The starting design was a 75-residue helical minibinder that lay with its first helix across the strands of a phage tail protein from Bacteroidota.

Target sequence: MHLRKTYRIELNGVKIGTTDFEFADTPMGVIHGKINFENLESPYELFKSHCKKHNVVINQDNKEFKFIDTQVIPELKVYLENGTELNGWGGAITGMEKDDFEIQFGGITSELMQKEFKHHYDKYYGTE

Starting design: SAEIERQILESGKLAFKTWHDNLREVFNKKKEIKEAKRASPAKAKALQAELAQMKADQKEYLDNWKIDFAEKYLN

This is the structural model for those sequences.
């Protein structure tokens, strides 16, 4: 029952970190979690530069606190431990400073939620 | 049916936007707390209490919305 899975996050085909997707809105197909970055000096600058270059809308940007909030970033990909890409609408980023960042991923079907995110599925539908 | 499936998809898009907007609001409050800590620990403590209440209110709203959604669409 305490199965914890870790998901690989890539931007433009380059691994930037992982997430456990700790939180879900299970019936609505939305999951989110903290990003654990690997070898990344400035997540703020990375996402800001990417979004500007690729015309991804930035909803909020504050340089003093390195705070950025984005729309879905098409080039942001999530992979299961077996290497399969997580299917959905895509992920968006909100975060600030060096390491306080979250990824939000939408478009998860009920079947995929039950199969891959069983902990979230059972918590919502089965209160055993 | 195809129409129910489309309504579920559109509700999911709204849920995504709502979760994202809520997350941005949380981060904005965290920024306010950080600003306050520089000048007024008492103000920072009050803002931390506001953040906790905001998260609770956000959760309650989303929990109620999911209940309403399930009653309407998932029989």
């Amino acid at each position: 029952m305490h199965l914890r899975k870790t998901y690989r996050i890539e931007l433009n085909g380059v691994k930037i970190g992982t997430t456990d997707f700790e939180f879900a809105d299970t019936p609505m197909g939305v999951i989110h979690g903290k990003i654990n970055f690997e070898n990344l000096e400035s997540p703020y600058e990375l996402f800001k530069s990417h979004c500007k270059k690729h015309n991804v809308v930035i909803n909020q940007d504050n340089k003093e606190f390195k705070f950025i909030d984005t729309q879905v970033i098409p080039e942001l990909k999530v992979y299961l431990e077996n290497g399969t890409e997580l299917n959905g609408w895509g992920g968006a980023i909100t975060g600030m400073e060096k390491d306080d960042f979250e990824i939000q991923f939408g478009g998860i079907t009920s079947e995929l939620m039950q199969k891959e995110f069983k902990h979230h599925y059972d918590k919502y539908y089965g209160t055993e | 049916s195809a129409e129910i499936e489309r309504q579920i998809l559109e509700s999911g898009k709204l849920a995504f936007k709502t979760w994202h907007d809520n997350l941005r609001e949380v981060f904005n409050k965290k920024k306010e707390i950080k600003e306050a800590k520089r000048a007024s620990p008492a103000k920072a403590k009050a803002l931390q209490a506001e953040l906790a209440q905001m998260k609770a209110d956000q959760k309650e709203y989303l929990d109620n919305w999911k209940i309403d959604f399930a009653e309407k669409y998932l029989n």

All structures were predicted, and changes in binding were computed from those structures rather than measured. Binder Phe16, Trp19, His20 and Phe27 formed the middle of the interface. Toward one end of the first helix, Leu9 and Lys13 rested on target Trp89; toward the other, Lys30, Lys34 and Arg38 paired with acidic target residues. The second helix covered target Pro27 and Met28.

In trial 1, H20L was predicted to bind much more weakly than the starting design. Binder His20 had hydrogen-bonded to target Asp69, Gln104 and the Thr70 backbone. The variant could not be placed reliably, but a leucine side chain forms no hydrogen bonds and probably suited this polar site poorly.

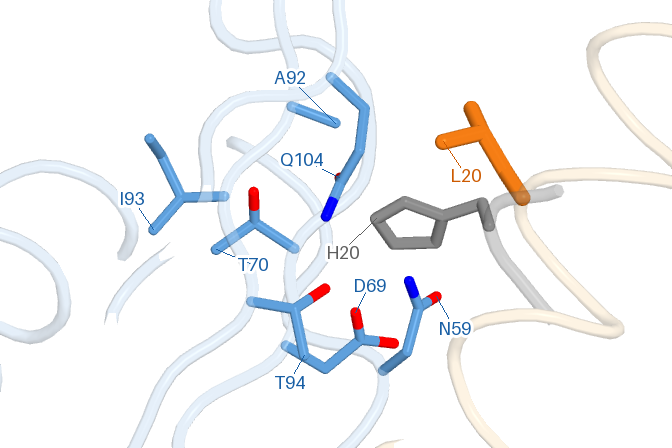
H20L, with the old side chain in gray, the new in orange, and target residues including Asp69, Thr70 and Gln104 in blue. Only one of the repeated predictions is pictured each time, with dashes for its possible hydrogen bonds; the description keeps to bonds found in a majority of the models.

Trial 2, K34Y, was expected to give a weaker binder. Binder Lys34 had lain against target Phe65 and formed a salt bridge with Glu97. Tyrosine's position was uncertain, though losing that charge pair was a plausible cause.

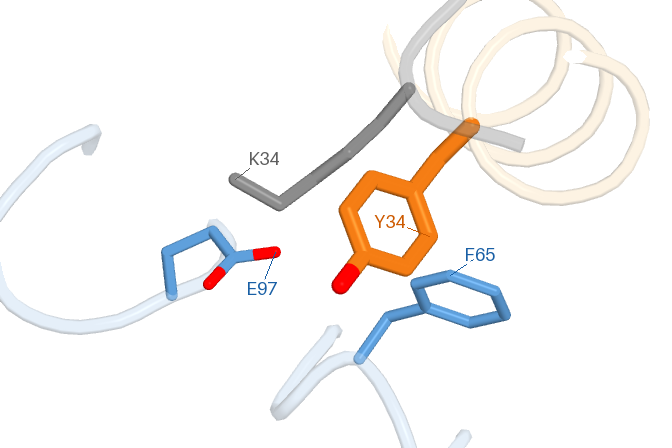
K34Y beside target Phe65 and Glu97.

With K30E in trial 3, predicted binding was far weaker. The binder's lysine had touched target Met96 and paired with Asp100. No dependable binding geometry emerged; glutamate presumably turned attraction to Asp100 into repulsion.

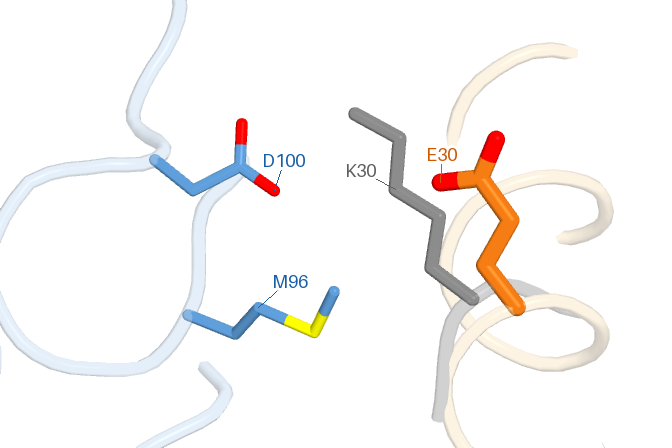
K30E with target Met96 and Asp100.

Trial 4 introduced G12Y, which was expected to be a much weaker binder. Gly12, in the binder's first helix, had only grazed target Met28, Val30 and Trp89. A rigid ring may not have fitted that space, although the modelled complex was too uncertain to tell.

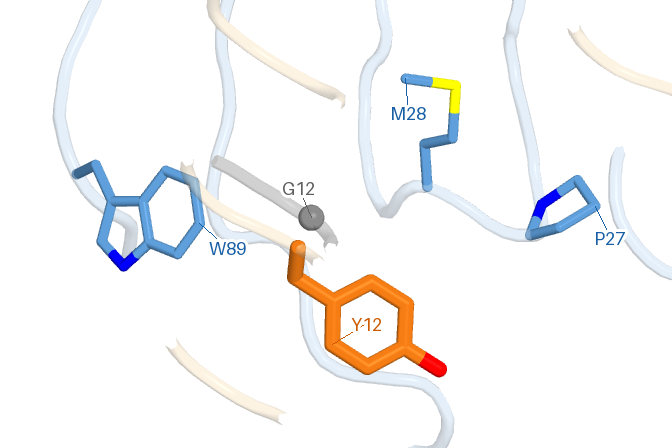
G12Y near target Pro27, Met28 and Trp89.

Trial 5 introduced G12R, which was predicted to bind much more tightly. Arginine lay along target Met28 and hydrogen-bonded to the backbone at Pro27 and Ile108. Given the tyrosine result, the benefit probably came from flexible reach and hydrogen-bond donors more than from bulk. This variant became the parent sequence, the basis for subsequent mutations and comparisons.

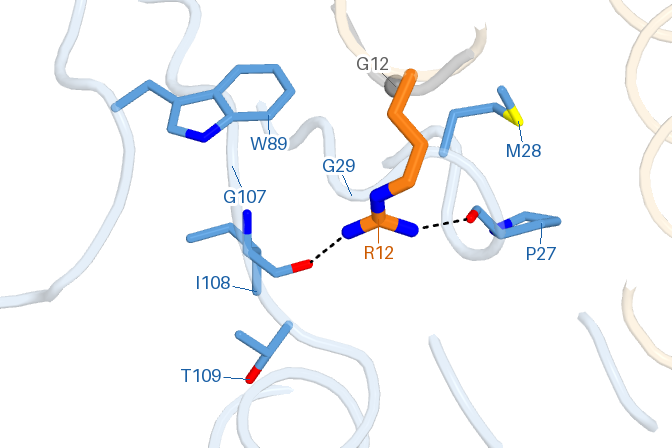
G12R among target residues including Pro27, Met28 and Ile108.

R24Y, in trial 6, was predicted to bind far more weakly than the parent sequence. Arg24, midway along the binder's first helix, had contacted target Asn59 and formed a salt bridge with Asp69. Tyrosine instead met target Phe67 and hydrogen-bonded to Gln60, while binder His20 lost its bond to the target's Thr70 backbone. In this background, the new contacts apparently did not compensate.

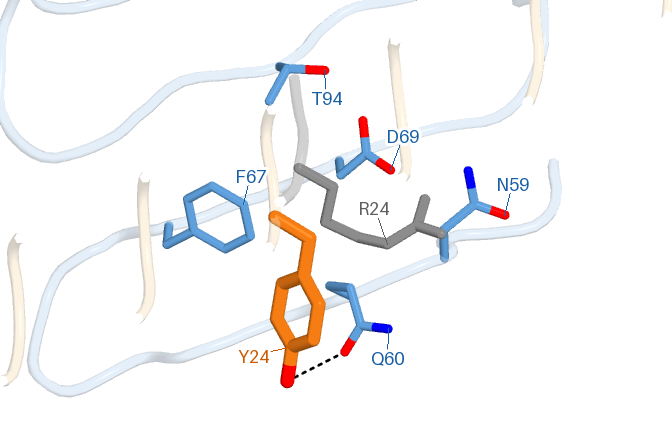
R24Y with target Asn59, Gln60, Phe67 and Asp69.

Trial 7 tested F16Y, and a much weaker binder was expected. Tyrosine kept the contacts of binder Phe16 with target Val30, Trp89 and Gly106 and added Met28, but lost Val72, Gln104 and Phe105. The extra hydroxyl may have displaced the ring from a largely nonpolar seat.

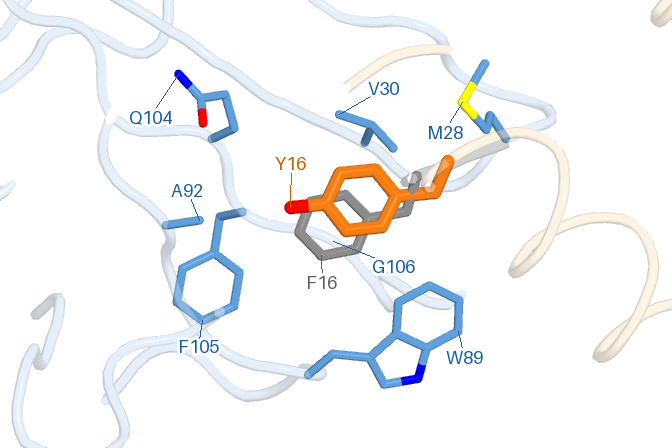
F16Y amid target Met28, Val30, Trp89 and Phe105.

Predicted binding was essentially unchanged by S11F in trial 8. Binder Ser11 had scarcely reached target Met28, whereas phenylalanine rested against it. This peripheral contact seemed to add little, and serine was retained.

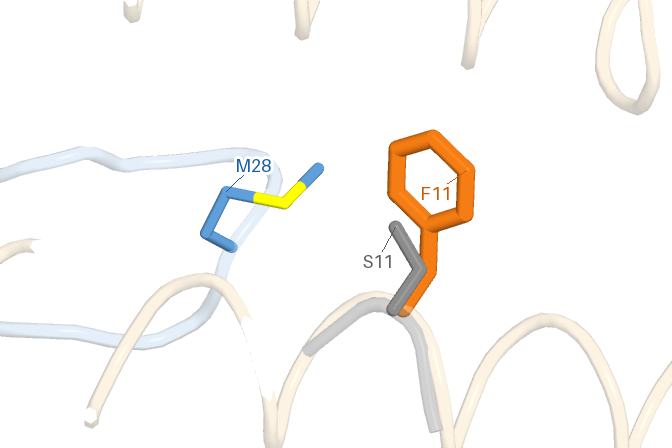
S11F next to target Met28.

In trial 9, R12P was expected to make a far weaker binder. Proline touched target Trp89 but gave up arginine's contact with Met28 and its bonds to the target backbone. Lacking an amide hydrogen, it may also have disturbed the binder's helix.

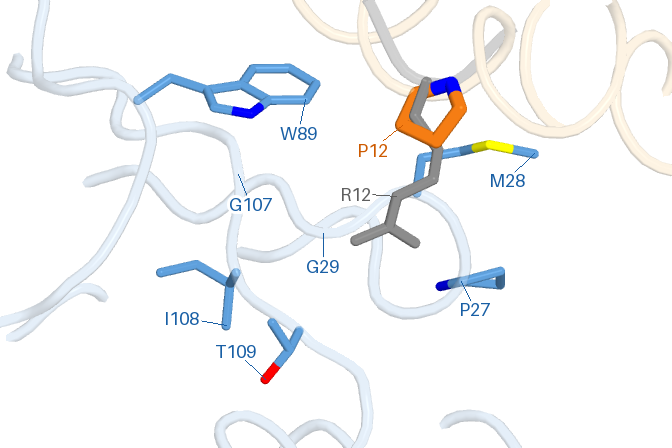
R12P with target Pro27, Met28, Trp89 and Ile108.

The A15L variant of trial 10 was predicted to bind much more weakly. Like alanine, leucine contacted only target Met28, but binder Trp19 and His20 lost backbone hydrogen bonds involving target Gln104. The branched side chain possibly shifted the first helix without gaining a new partner of its own.

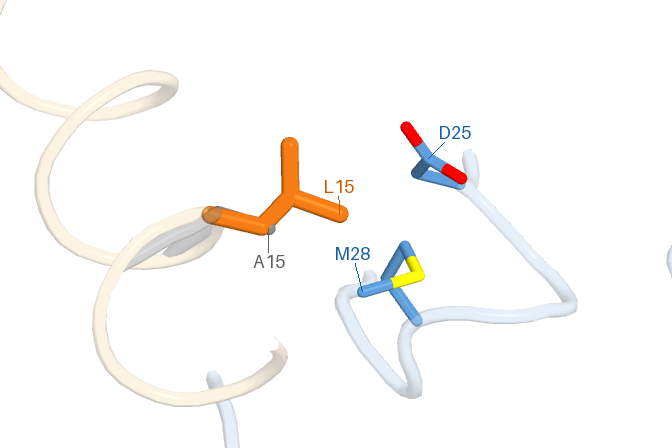
A15L beside target Asp25 and Met28.

Trial 11 repeated H20L, now alongside binder Arg12, and predicted binding was again far weaker. In this parent sequence, histidine had hydrogen-bonded to target Thr94 as well as Asp69, Thr70 and Gln104. The variant's placement was unresolved, but the result suggested that this polar network mattered in both backgrounds.

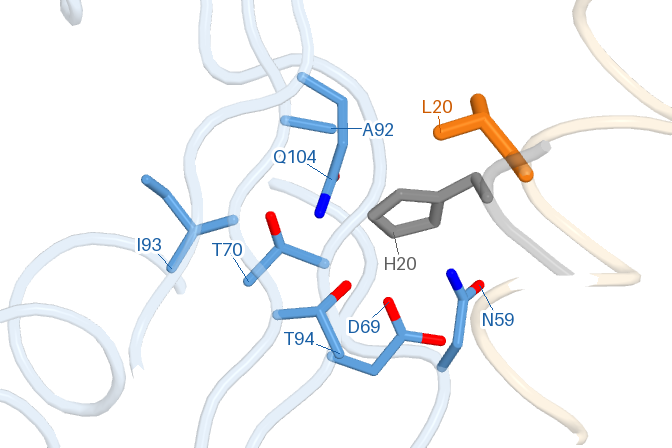
H20L among target Asp69, Thr70, Thr94 and Gln104.

For R24A, in trial 12, a much weaker binder was expected. Alanine could offer neither arginine's reach toward target Asn59 nor its salt bridge with Asp69. Those losses were a likely cause, although no trustworthy arrangement of the complex was obtained.

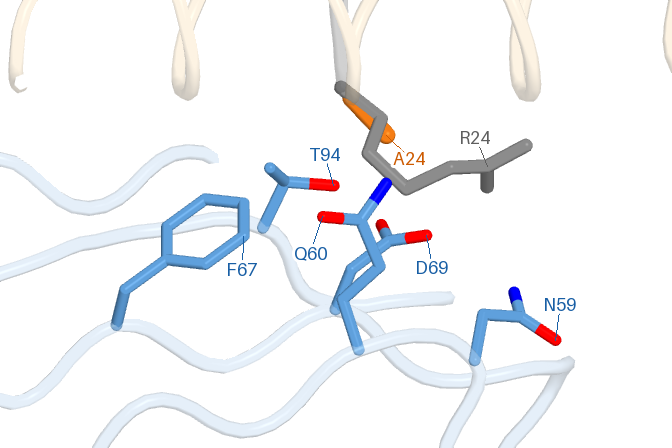
R24A near target Asn59, Gln60 and Asp69.

The A15F variant of trial 13 was predicted to bind more tightly. Phenylalanine kept alanine's contact with target Met28 and extended to Asp25. Its neighbours adjusted: binder Arg12 gained contact with target Trp89, while binder Trp19 lost its hydrogen bond to target Asp25. A flat ring perhaps fitted where branched leucine had not. The mutation joined G12R in the parent sequence.

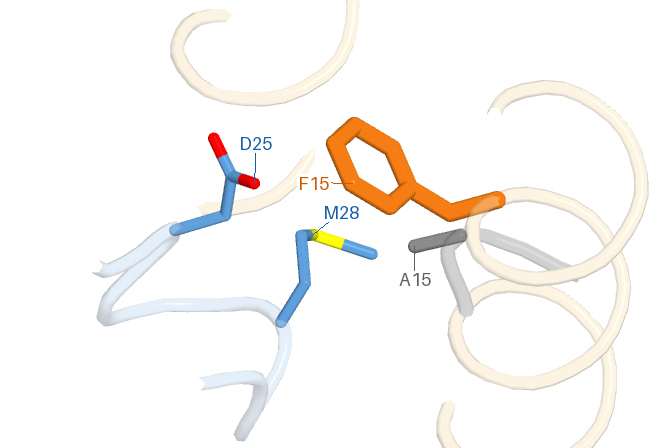
A15F beside target Asp25 and Met28.

Trial 14 made K66R in the binder's second helix, giving an expected weaker binder. Both side chains formed a salt bridge with target Asp25 and touched Pro27, but arginine exchanged Met28 for Tyr124. With charge preserved, the difference probably lay in shape and packing.

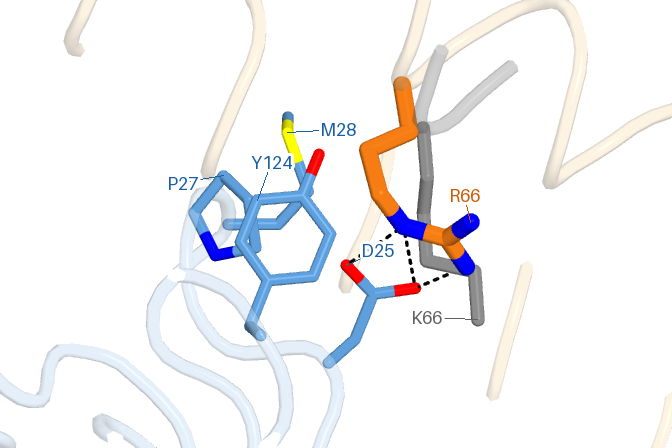
K66R with target Asp25, Pro27, Met28 and Tyr124.

In trial 15, K31N was predicted to bind more weakly. Lysine and asparagine both contacted target Phe65 from the first helix, and changes elsewhere were mixed, so the contacts did not explain the result.

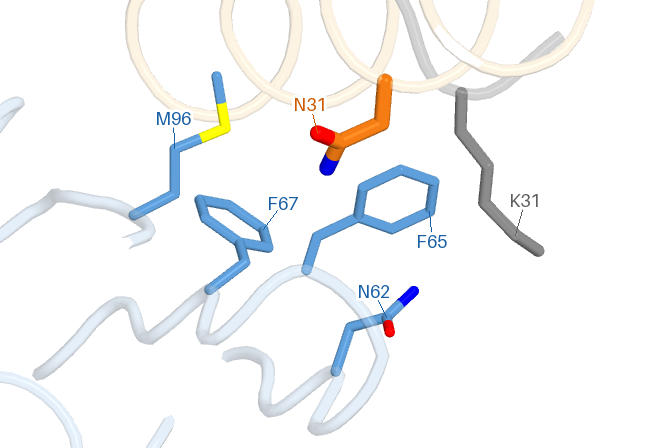
K31N near target Phe65 and Phe67.

Trial 16 returned to R24Y, which was now predicted to bind about as tightly as the parent sequence. Tyrosine again traded the salt bridge with target Asp69 for a hydrogen bond to Gln60. Only binder Phe15 distinguished this background from that of trial 6, so the cost of the trade seemingly depended on how the rest of the helix sat. Arginine was kept.

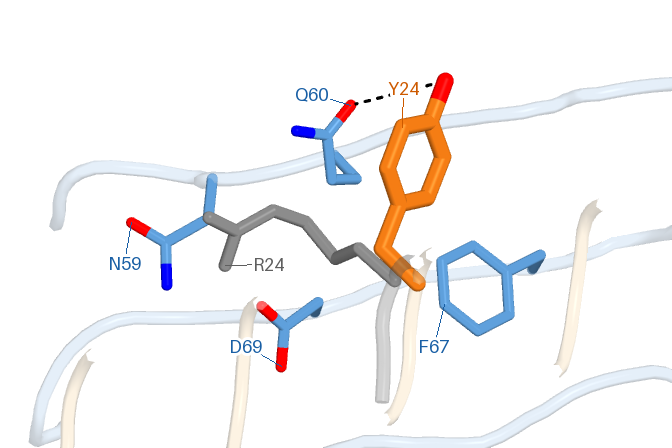
R24Y beside target Gln60, Phe67 and Asp69.

R24N, in trial 17, left expected binding about the same. Asparagine lacked arginine's salt bridge but hydrogen-bonded to target Gln60 and Asp69, which plausibly made up for it. The mutation was not carried forward.

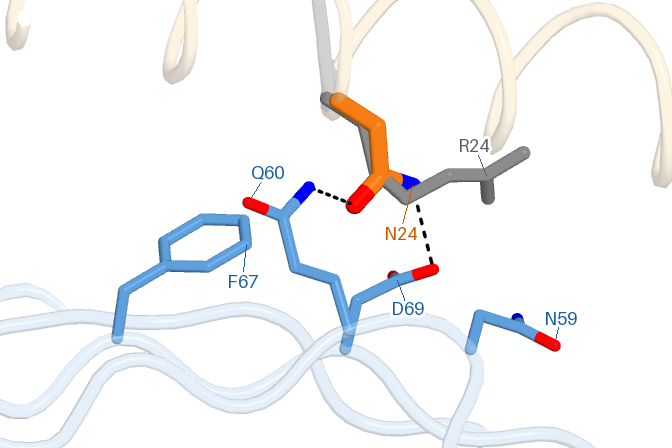
R24N with target Asn59, Gln60, Phe67 and Asp69.

With K13I in trial 18, the design was expected to be a weaker binder. Isoleucine touched target Trp89 as lysine had, but binder Leu9 and Arg12 both lost contact with that ring. The shorter, β-branched side chain may have disrupted their shared packing.

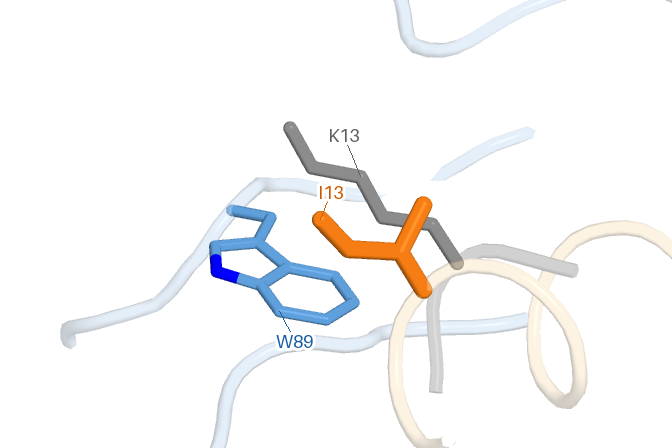
K13I next to target Trp89.

In trial 19, W19R was predicted to bind more tightly. Binder Trp19 had rested on target Val30, His32 and Gln104. Arginine gave up Val30 but formed a salt bridge with target Asp25 and hydrogen bonds to His32 and Gln104, probably a better match for this polar patch. Binder Phe15 now covered target Val30, and the mutation was kept.

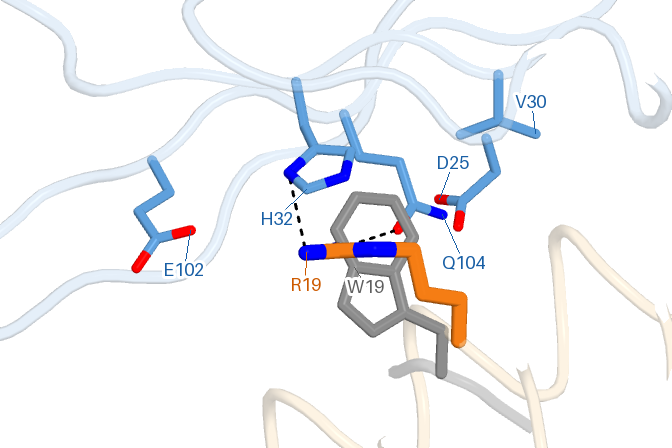
W19R among target Asp25, Val30, His32 and Gln104.

The best variant overall was G12R/A15F/W19R. Its interface was modelled with confidence, and it was predicted to bind much more tightly than the starting design.

Final design: SAEIERQILESRKLFFKTRHDNLREVFNKKKEIKEAKRASPAKAKALQAELAQMKADQKEYLDNWKIDFAEKYLN

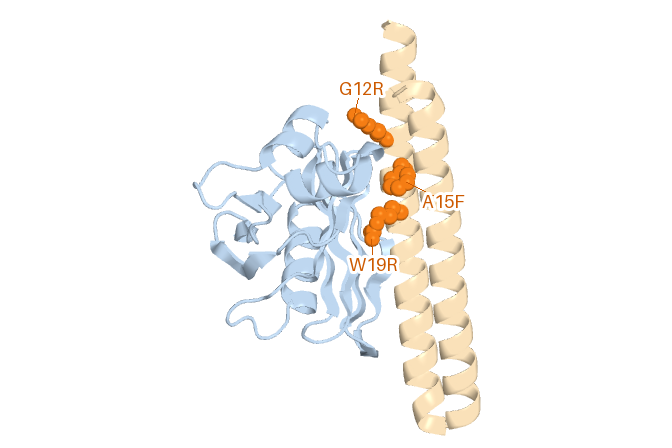
The whole final complex, with the target in pale blue, the binder in pale orange and the G12R/A15F/W19R side chains as orange spheres.

Against this target, the predictions favored a helix combining aromatic packing with well-placed polar groups. The preferred binder residues were Arg12, donating hydrogen bonds to the target backbone; Phe15 and Phe16, covering the surface around target Met28, Val30 and Trp89; and Arg19 and His20, engaging the polar sites around target Asp25 and Asp69. Binder Lys30 and Lys34 supplied positive charge opposite target Asp100 and Glu97, and lysine also outranked the single alternative tried at each of binder positions 13, 31 and 66. Position 24 tolerated tyrosine or asparagine once Phe15 was present, but arginine served in both backgrounds.

The predictions disfavored a nonpolar replacement for binder His20, an acid at position 30, tyrosine at 34, tyrosine or proline at 12, leucine at 15, a ring hydroxyl at 16 and, alongside Ala15, alanine or tyrosine at 24. Added bulk was favored only where its shape and chemistry appeared to match the target surface beneath it.